# Side-chain changes in a minibinder against a Pseudomonas DUF3077 domain-containing protein

Target sequence: MPDYRPLPSFTPAGKPVLYVDASQNALELYESAQERLDAARQLALVLFCGDQQLDDSRVFAAFHLLLSDAAGLYEAAFAQYGQRVLPAG

Starting binder sequence: NHLSKKERKGKKQEEIARKLEILYETLEKFSKDDSLMKVMKDPNDEEAIKQAAKYAETVFALAKLAQ

Predicted structure:
């Protein structure tokens, strides 16, 4: 049974557009977050070591999107584990 | 005081480089830290879950830095 939760990324309309199925295998959710972190890391490496002229509003928008999605995916993955550890009261 | 496009771009690029350095160094730490993957393998470890929550908070803080 799917458990769709909105990703915590900021949208211009203030309404979530992307959702994660938090009932998915937690390791797969974690790996999806890792892919976004790895993409951000590679982009940061290329841009940091490069000699190119950058428009910071557009460059950091890409990082913001990748990292916001990664954070939401991590939270969905860890919520499955946190459910077992955190006492109900 | 009128700065040339080259001078203004140099200062802007220096700020961008500093932010990118922070992003890269933090993301590189995450990629080298296998302890988070080990946390995902052991769902009974409360300390590991607390570390994972801090991990998500740090990623979210990086997202805000990138804003």
């Amino acid at each position: 049974m799917p458990d769709y939760r909105p990703l915590p990324s900021f949208t211009p309309a203030g309404k979530p557009v992307l959702y994660v199925d938090a009932s998915q295998n937690a390791l797969e959710l974690y790996e999806s977050a890792q892919e976004r972190l790895d993409a951000a890391r590679q982009l940061a490496l290329v841009l940091f070591c490069g000699d190119q002229q950058l428009d910071d509003s557009r460059v950091f928008a890409a990082f913001h999107l990748l990292l916001s999605d990664a954070a939401g995916l991590y939270e969905a993955a860890f919520a499955q584990y946190g459910q077992r550890v955190l006492p109900a009261g | 005081n009128h700065l040339s496009k080259k001078e203004r771009k140099g200062k802007k690029q220096e700020e961008i480089a500093r932010k990118l350095e922070i992003l890269y160094e933090t993301l590189e730490k995450f990629s080298k830290d296998d302890s988070l993957m080990k946390v995902m393998k052991d769902p009974n470890d409360e300390e590991a879950i607390k570390q994972a929550a801090k991990y998500a908070e740090t990623v979210f803080a990086l997202a805000k830095l990138a804003q």

Every structure and binding outcome here comes from prediction, not measurement.

## Alanine 66 to tryptophan

All told, the alanine 66 to tryptophan mutant is predicted to bind far more weakly than the starting design. In the binder's third helix, Ala66 nestles against the target's Phe60, Phe63 and His64. The mutant has no reliable bound structure, probably because an indole ring cannot fit there.

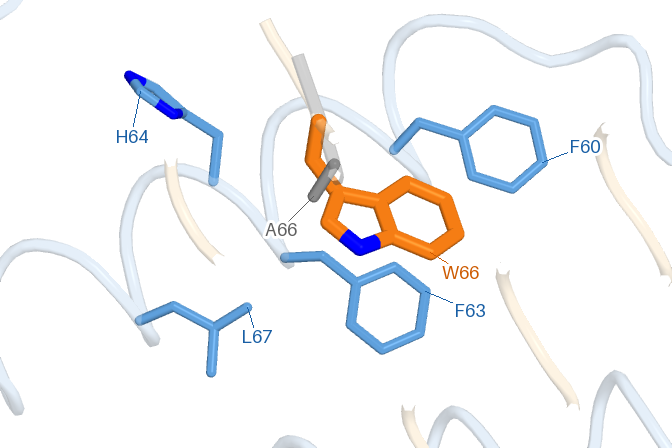
Alanine 66 to tryptophan, with the old side chain gray, the new one orange, and target Phe60, Phe63, His64 and Leu67 blue. Only one of the repeated predictions is pictured each time, with dashes for its possible hydrogen bonds; the discussion ignores those that don't recur across predictions.

## Lysine 9 to tyrosine

For lysine 9 to tyrosine, predicted affinity shows no real departure from the start. Lys9, in the first helix, only grazes target Gln53. Tyrosine rests against that residue and hydrogen-bonds to it, but the added contact brings no evident benefit, so lysine stays.

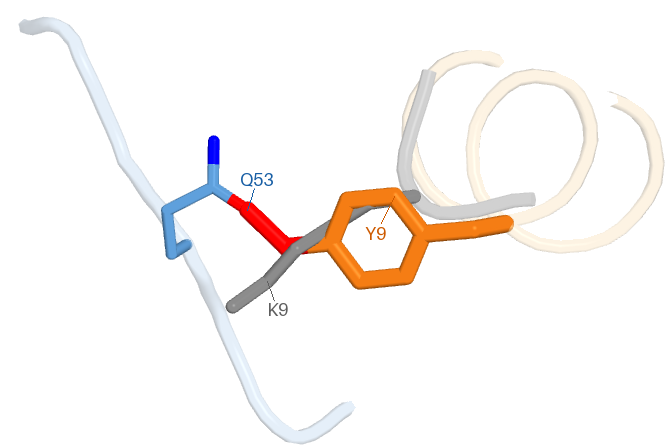
Lysine 9 to tyrosine, beside target Gln53.

## Leucine 27 to tyrosine

The leucine 27 to tyrosine mutant is expected to bind far worse. Leu27, in the first helix, lies against target Ala40 and Arg41. With tyrosine, no convincing complex emerges, suggesting that a long, rigid ring suits this spot poorly.

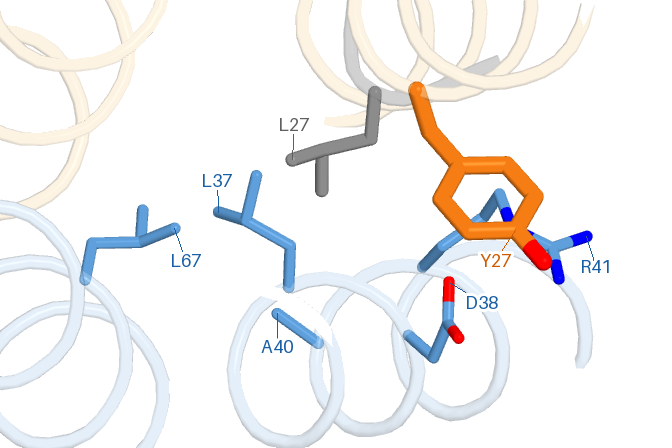
Leucine 27 to tyrosine, overlaid on the earlier pose near target Leu37, Ala40 and Arg41.

## Leucine 27 to lysine

Introduced into the binder, leucine 27 to lysine severely compromises predicted affinity. The binder's placement again becomes uncertain. Lysine would bring a positive charge near target Arg41, and both replacements point to a need for compact, nonpolar packing.

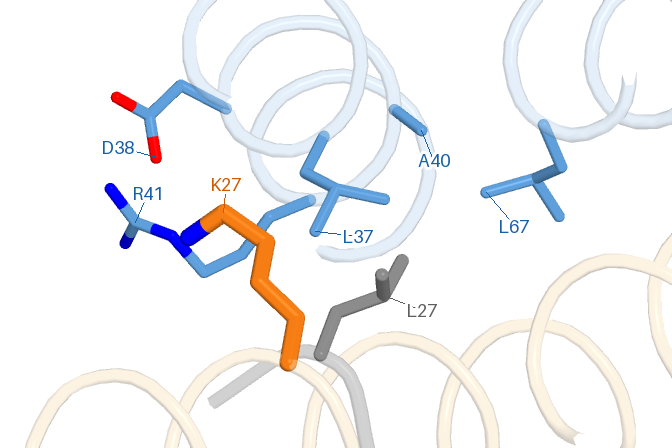
Leucine 27 to lysine, overlaid on the earlier pose near target Leu37, Ala40 and Arg41.

## Lysine 64 to glycine

Change lysine 64 to glycine and you get essentially no shift in computed binding. Neither residue makes a lasting target contact from this third-helix position, so there is apparently little to lose. The change is not kept.

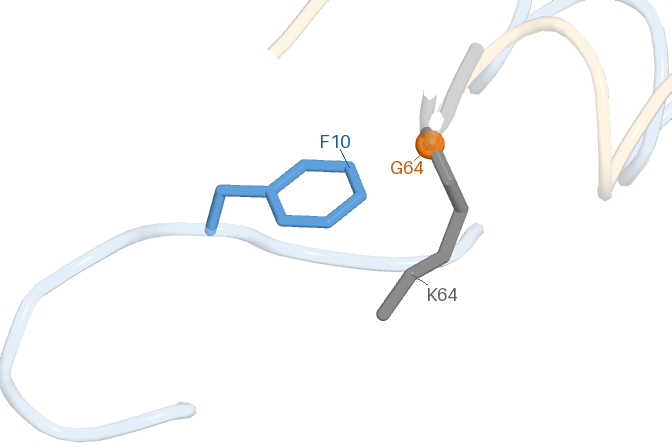
Lysine 64 to glycine, with target Phe10.

## Leucine 23 to alanine

With leucine 23 changed to alanine, modelled affinity is far lower than for the best design so far. Leu23 reaches from the first helix to target Phe60 and Phe63. The mutant lacks a dependable binding arrangement, plausibly because a methyl group is too short to cover those rings.

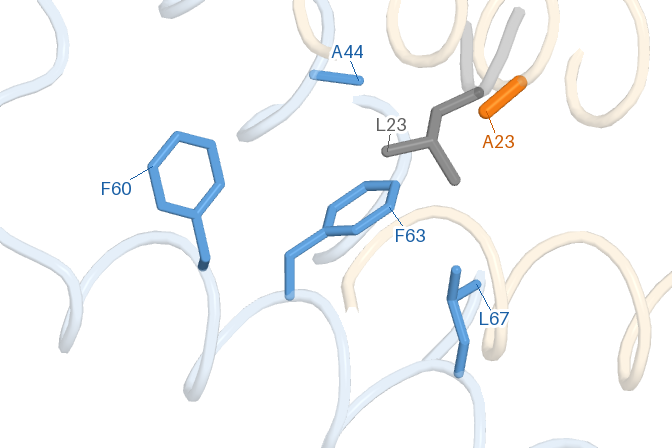
Leucine 23 to alanine, among target Ala44, Phe60, Phe63 and Leu67.

## Proline 43 to alanine

Overall, the proline 43 to alanine mutant is predicted to bind more weakly. This loop position touches target Tyr81 with either residue, while the distant binder Ala66 loses contact with target Phe60. Proline restricts backbone motion, so it may help hold the helices in place.

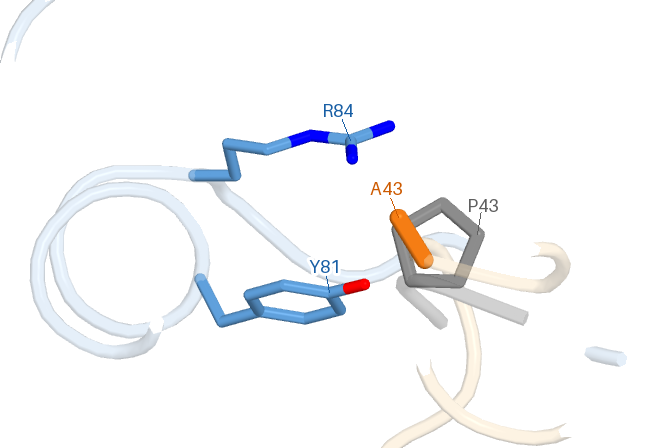
Proline 43 to alanine, near target Tyr81 and Arg84.

## Phenylalanine 30 to tryptophan

The affinity prediction for phenylalanine 30 to tryptophan is a steep decline from the best design so far. Phe30, in the first helix, just brushes target Leu37. Enlarging the ring leaves no trustworthy complex, perhaps through crowding: a light contact need not mean spare room.

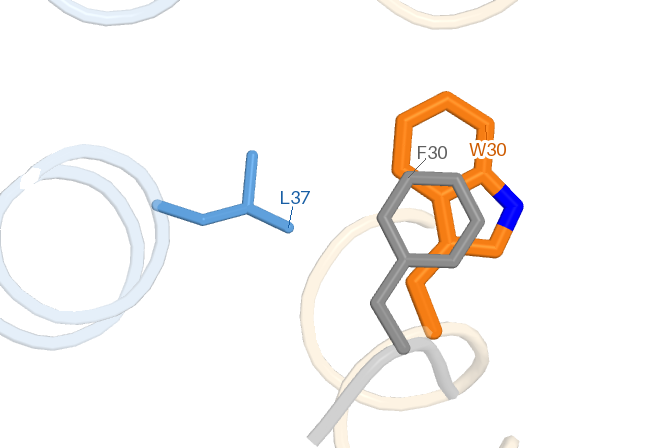
Phenylalanine 30 to tryptophan, beside target Leu37.

## Glutamate 21 to tryptophan

The glutamate 21 to tryptophan mutant is expected to bind much worse. Glu21, in the first helix, leans on target Phe48. Although aromatic rings often pair well, this mutant cannot be placed with confidence, and tryptophan may simply be too bulky.

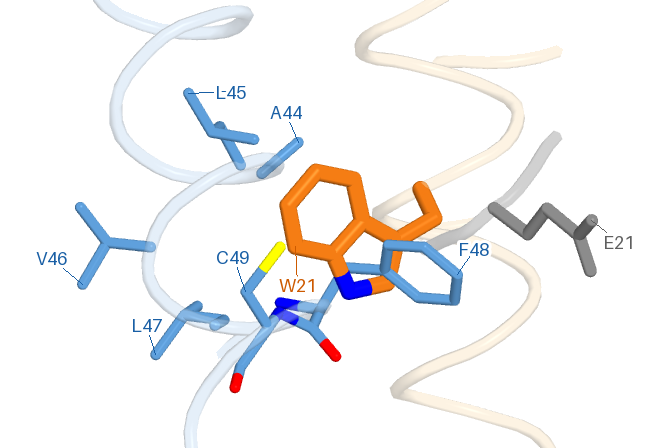
Glutamate 21 to tryptophan, superimposed on the earlier pose near target Leu45, Phe48 and Cys49.

## Lysine 64 to phenylalanine

Introducing lysine 64 to phenylalanine leaves predicted affinity about where it was. Unlike lysine, the ring settles against target Phe10. Since glycine, lysine and phenylalanine fare alike, this contact seems to matter little, and Lys64 remains.

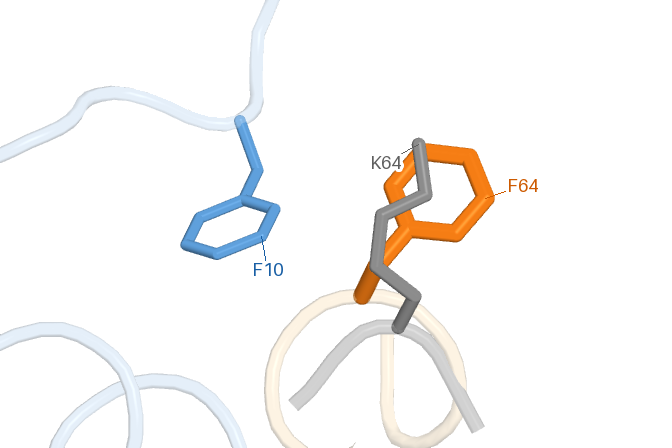
Lysine 64 to phenylalanine, with target Phe10.

## Leucine 23 to glycine

Change leucine 23 to glycine and the result is a sharp decline in computed binding. No side chain remains to meet target Phe60 and Phe63, and no credible bound structure is found. Glycine can also loosen a helix, but the similar alanine result suggests lost hydrophobic packing as the shared cause.

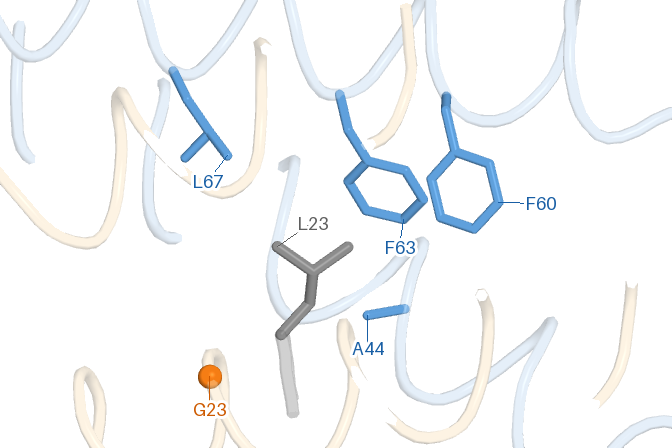
Leucine 23 to glycine, overlaid on the earlier pose near target Phe60, Phe63 and Leu67.

## Alanine 52 to isoleucine

For alanine 52 to isoleucine, modelled affinity is far below that of the best design so far, still the starting sequence. Ala52, in the third helix, sits against target Phe78. The mutant's position on the target is unresolved, possibly because a branched side chain forces these surfaces apart.

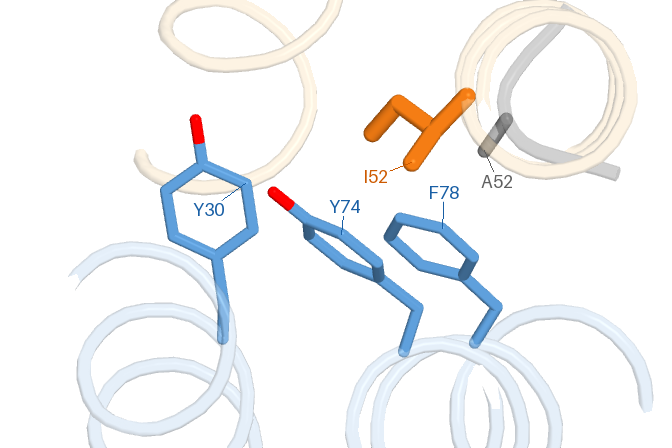
Alanine 52 to isoleucine, superimposed on the earlier pose near target Tyr30, Tyr74 and Phe78.

## Isoleucine 16 to asparagine

All told, the isoleucine 16 to asparagine mutant is predicted to bind more strongly. Ile16, in the first helix, contacts target Leu54, Asp56 and Phe60. Asparagine keeps the Phe60 contact and hydrogen-bonds to target Ser57 and the Leu54 backbone, so its amide seems a better match for this polar junction of loop and helix.

Nearby, binder Lys12 loses its salt bridge to target Asp56, while binder Lys9 gains one to target Asp55, which binder Gln13 now also touches. Asn16 is carried forward.

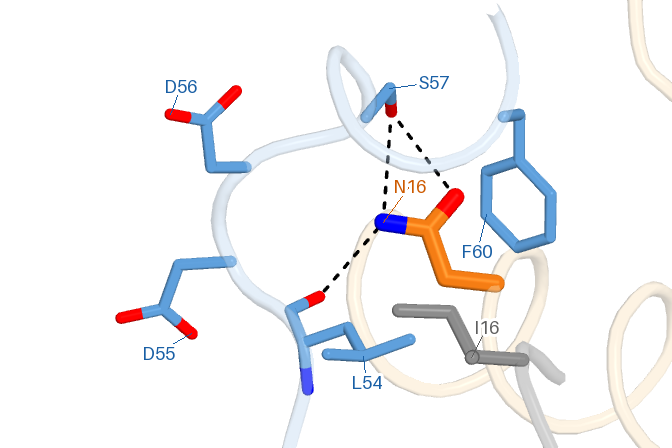
Isoleucine 16 to asparagine, with target Leu54, Asp55, Asp56, Ser57 and Phe60.

## Alanine 63 to glycine

For alanine 63 to glycine, predicted affinity stays level with the Asn16 design. This third-helix residue gives up its packing against target Leu67 and Ser68 but retains a backbone hydrogen bond to target His64. The methyl group appears dispensable, though removing it gains nothing, so alanine stays.

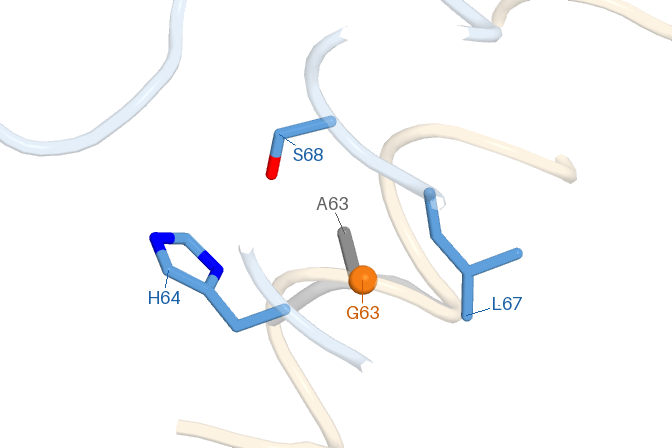
Alanine 63 to glycine, near target His64, Leu67 and Ser68.

## Alanine 56 to isoleucine

The alanine 56 to isoleucine mutant is expected to bind better than the best design so far. From the third helix, Ala56 scarcely reaches target Ala71, Tyr74 and Glu75. Isoleucine presses against Tyr74, Glu75 and Phe78, apparently filling a gap. Binder Tyr55 also gains a hydrogen bond to target Tyr74, and binder Phe60 meets target Glu75. Ile56 is kept alongside Asn16.

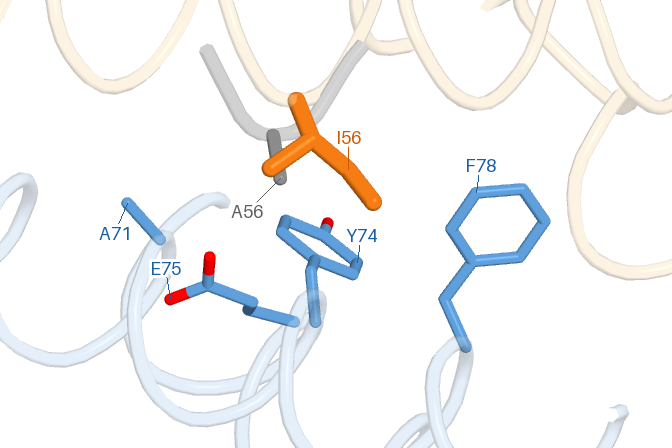
Alanine 56 to isoleucine, among target Ala71, Tyr74, Glu75 and Phe78.

## Phenylalanine 30 to leucine

Introduced into this binder, phenylalanine 30 to leucine improves predicted affinity. Phe30 by now rests against target Leu37, and leucine does likewise. Binder Tyr55 gains a hydrogen bond to target Gln34, while target Leu67 gains contact with binder Val59 and loses it with binder Leu62.

The local contact does not explain the gain. Given the tryptophan result, a smaller side chain may let the helices settle more comfortably. Leu30 is kept.

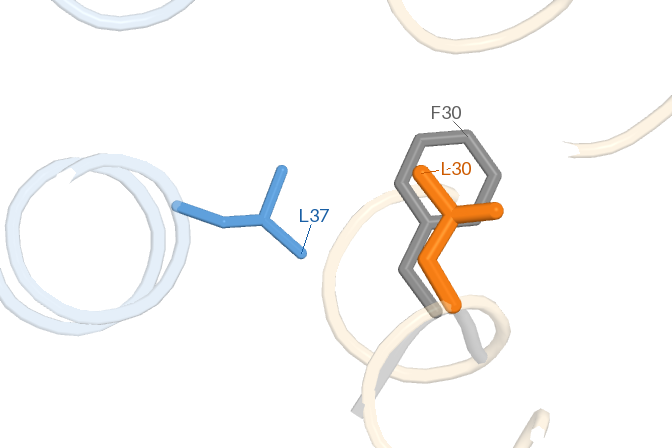
Phenylalanine 30 to leucine, beside target Leu37.

## What this target wants from a binder

The best design overall combines Asn16, Leu30 and Ile56 and is predicted to bind far better than the start.

Final sequence: NHLSKKERKGKKQEENARKLEILYETLEKLSKDDSLMKVMKDPNDEEAIKQAAKYIETVFALAKLAQ

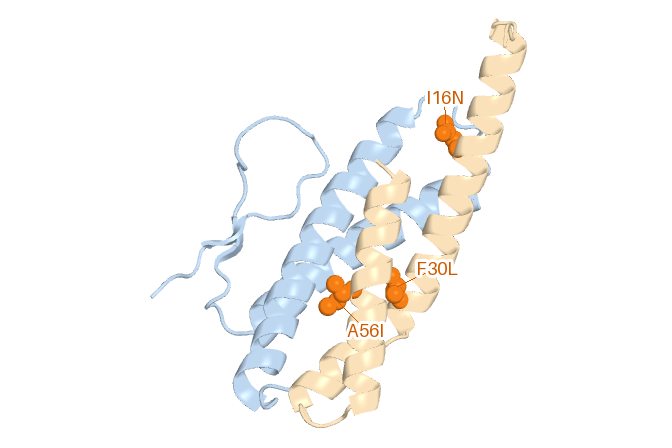
The final complex, with the target pale blue, the binder pale orange, and the changed side chains Asn16, Leu30 and Ile56 as orange spheres.

The predictions favor a hydrophobic face on the binder's first helix, with Leu20 and Leu23 covering the target's Phe48, Phe60 and Phe63, and Leu27 and Leu30 meeting target Leu37. Polar partners flank it: binder Asn16 and Lys9 engage the target from Leu54 to Ser57, and binder Glu28 pairs with target Arg41. Binder Leu36 and Met40 cover target Tyr30, though they, like Leu20 and Glu28, remain untested.

On the third helix, the predictions favor matching size to space: a branched hydrophobic residue at 56, against target Tyr74 and Phe78, but small alanines at 52 and 66. Position 64 is tolerant. They argue against shortening Leu23, replacing Pro43 with alanine, putting tyrosine or lysine at 27, or placing tryptophan at 21, 30 or 66.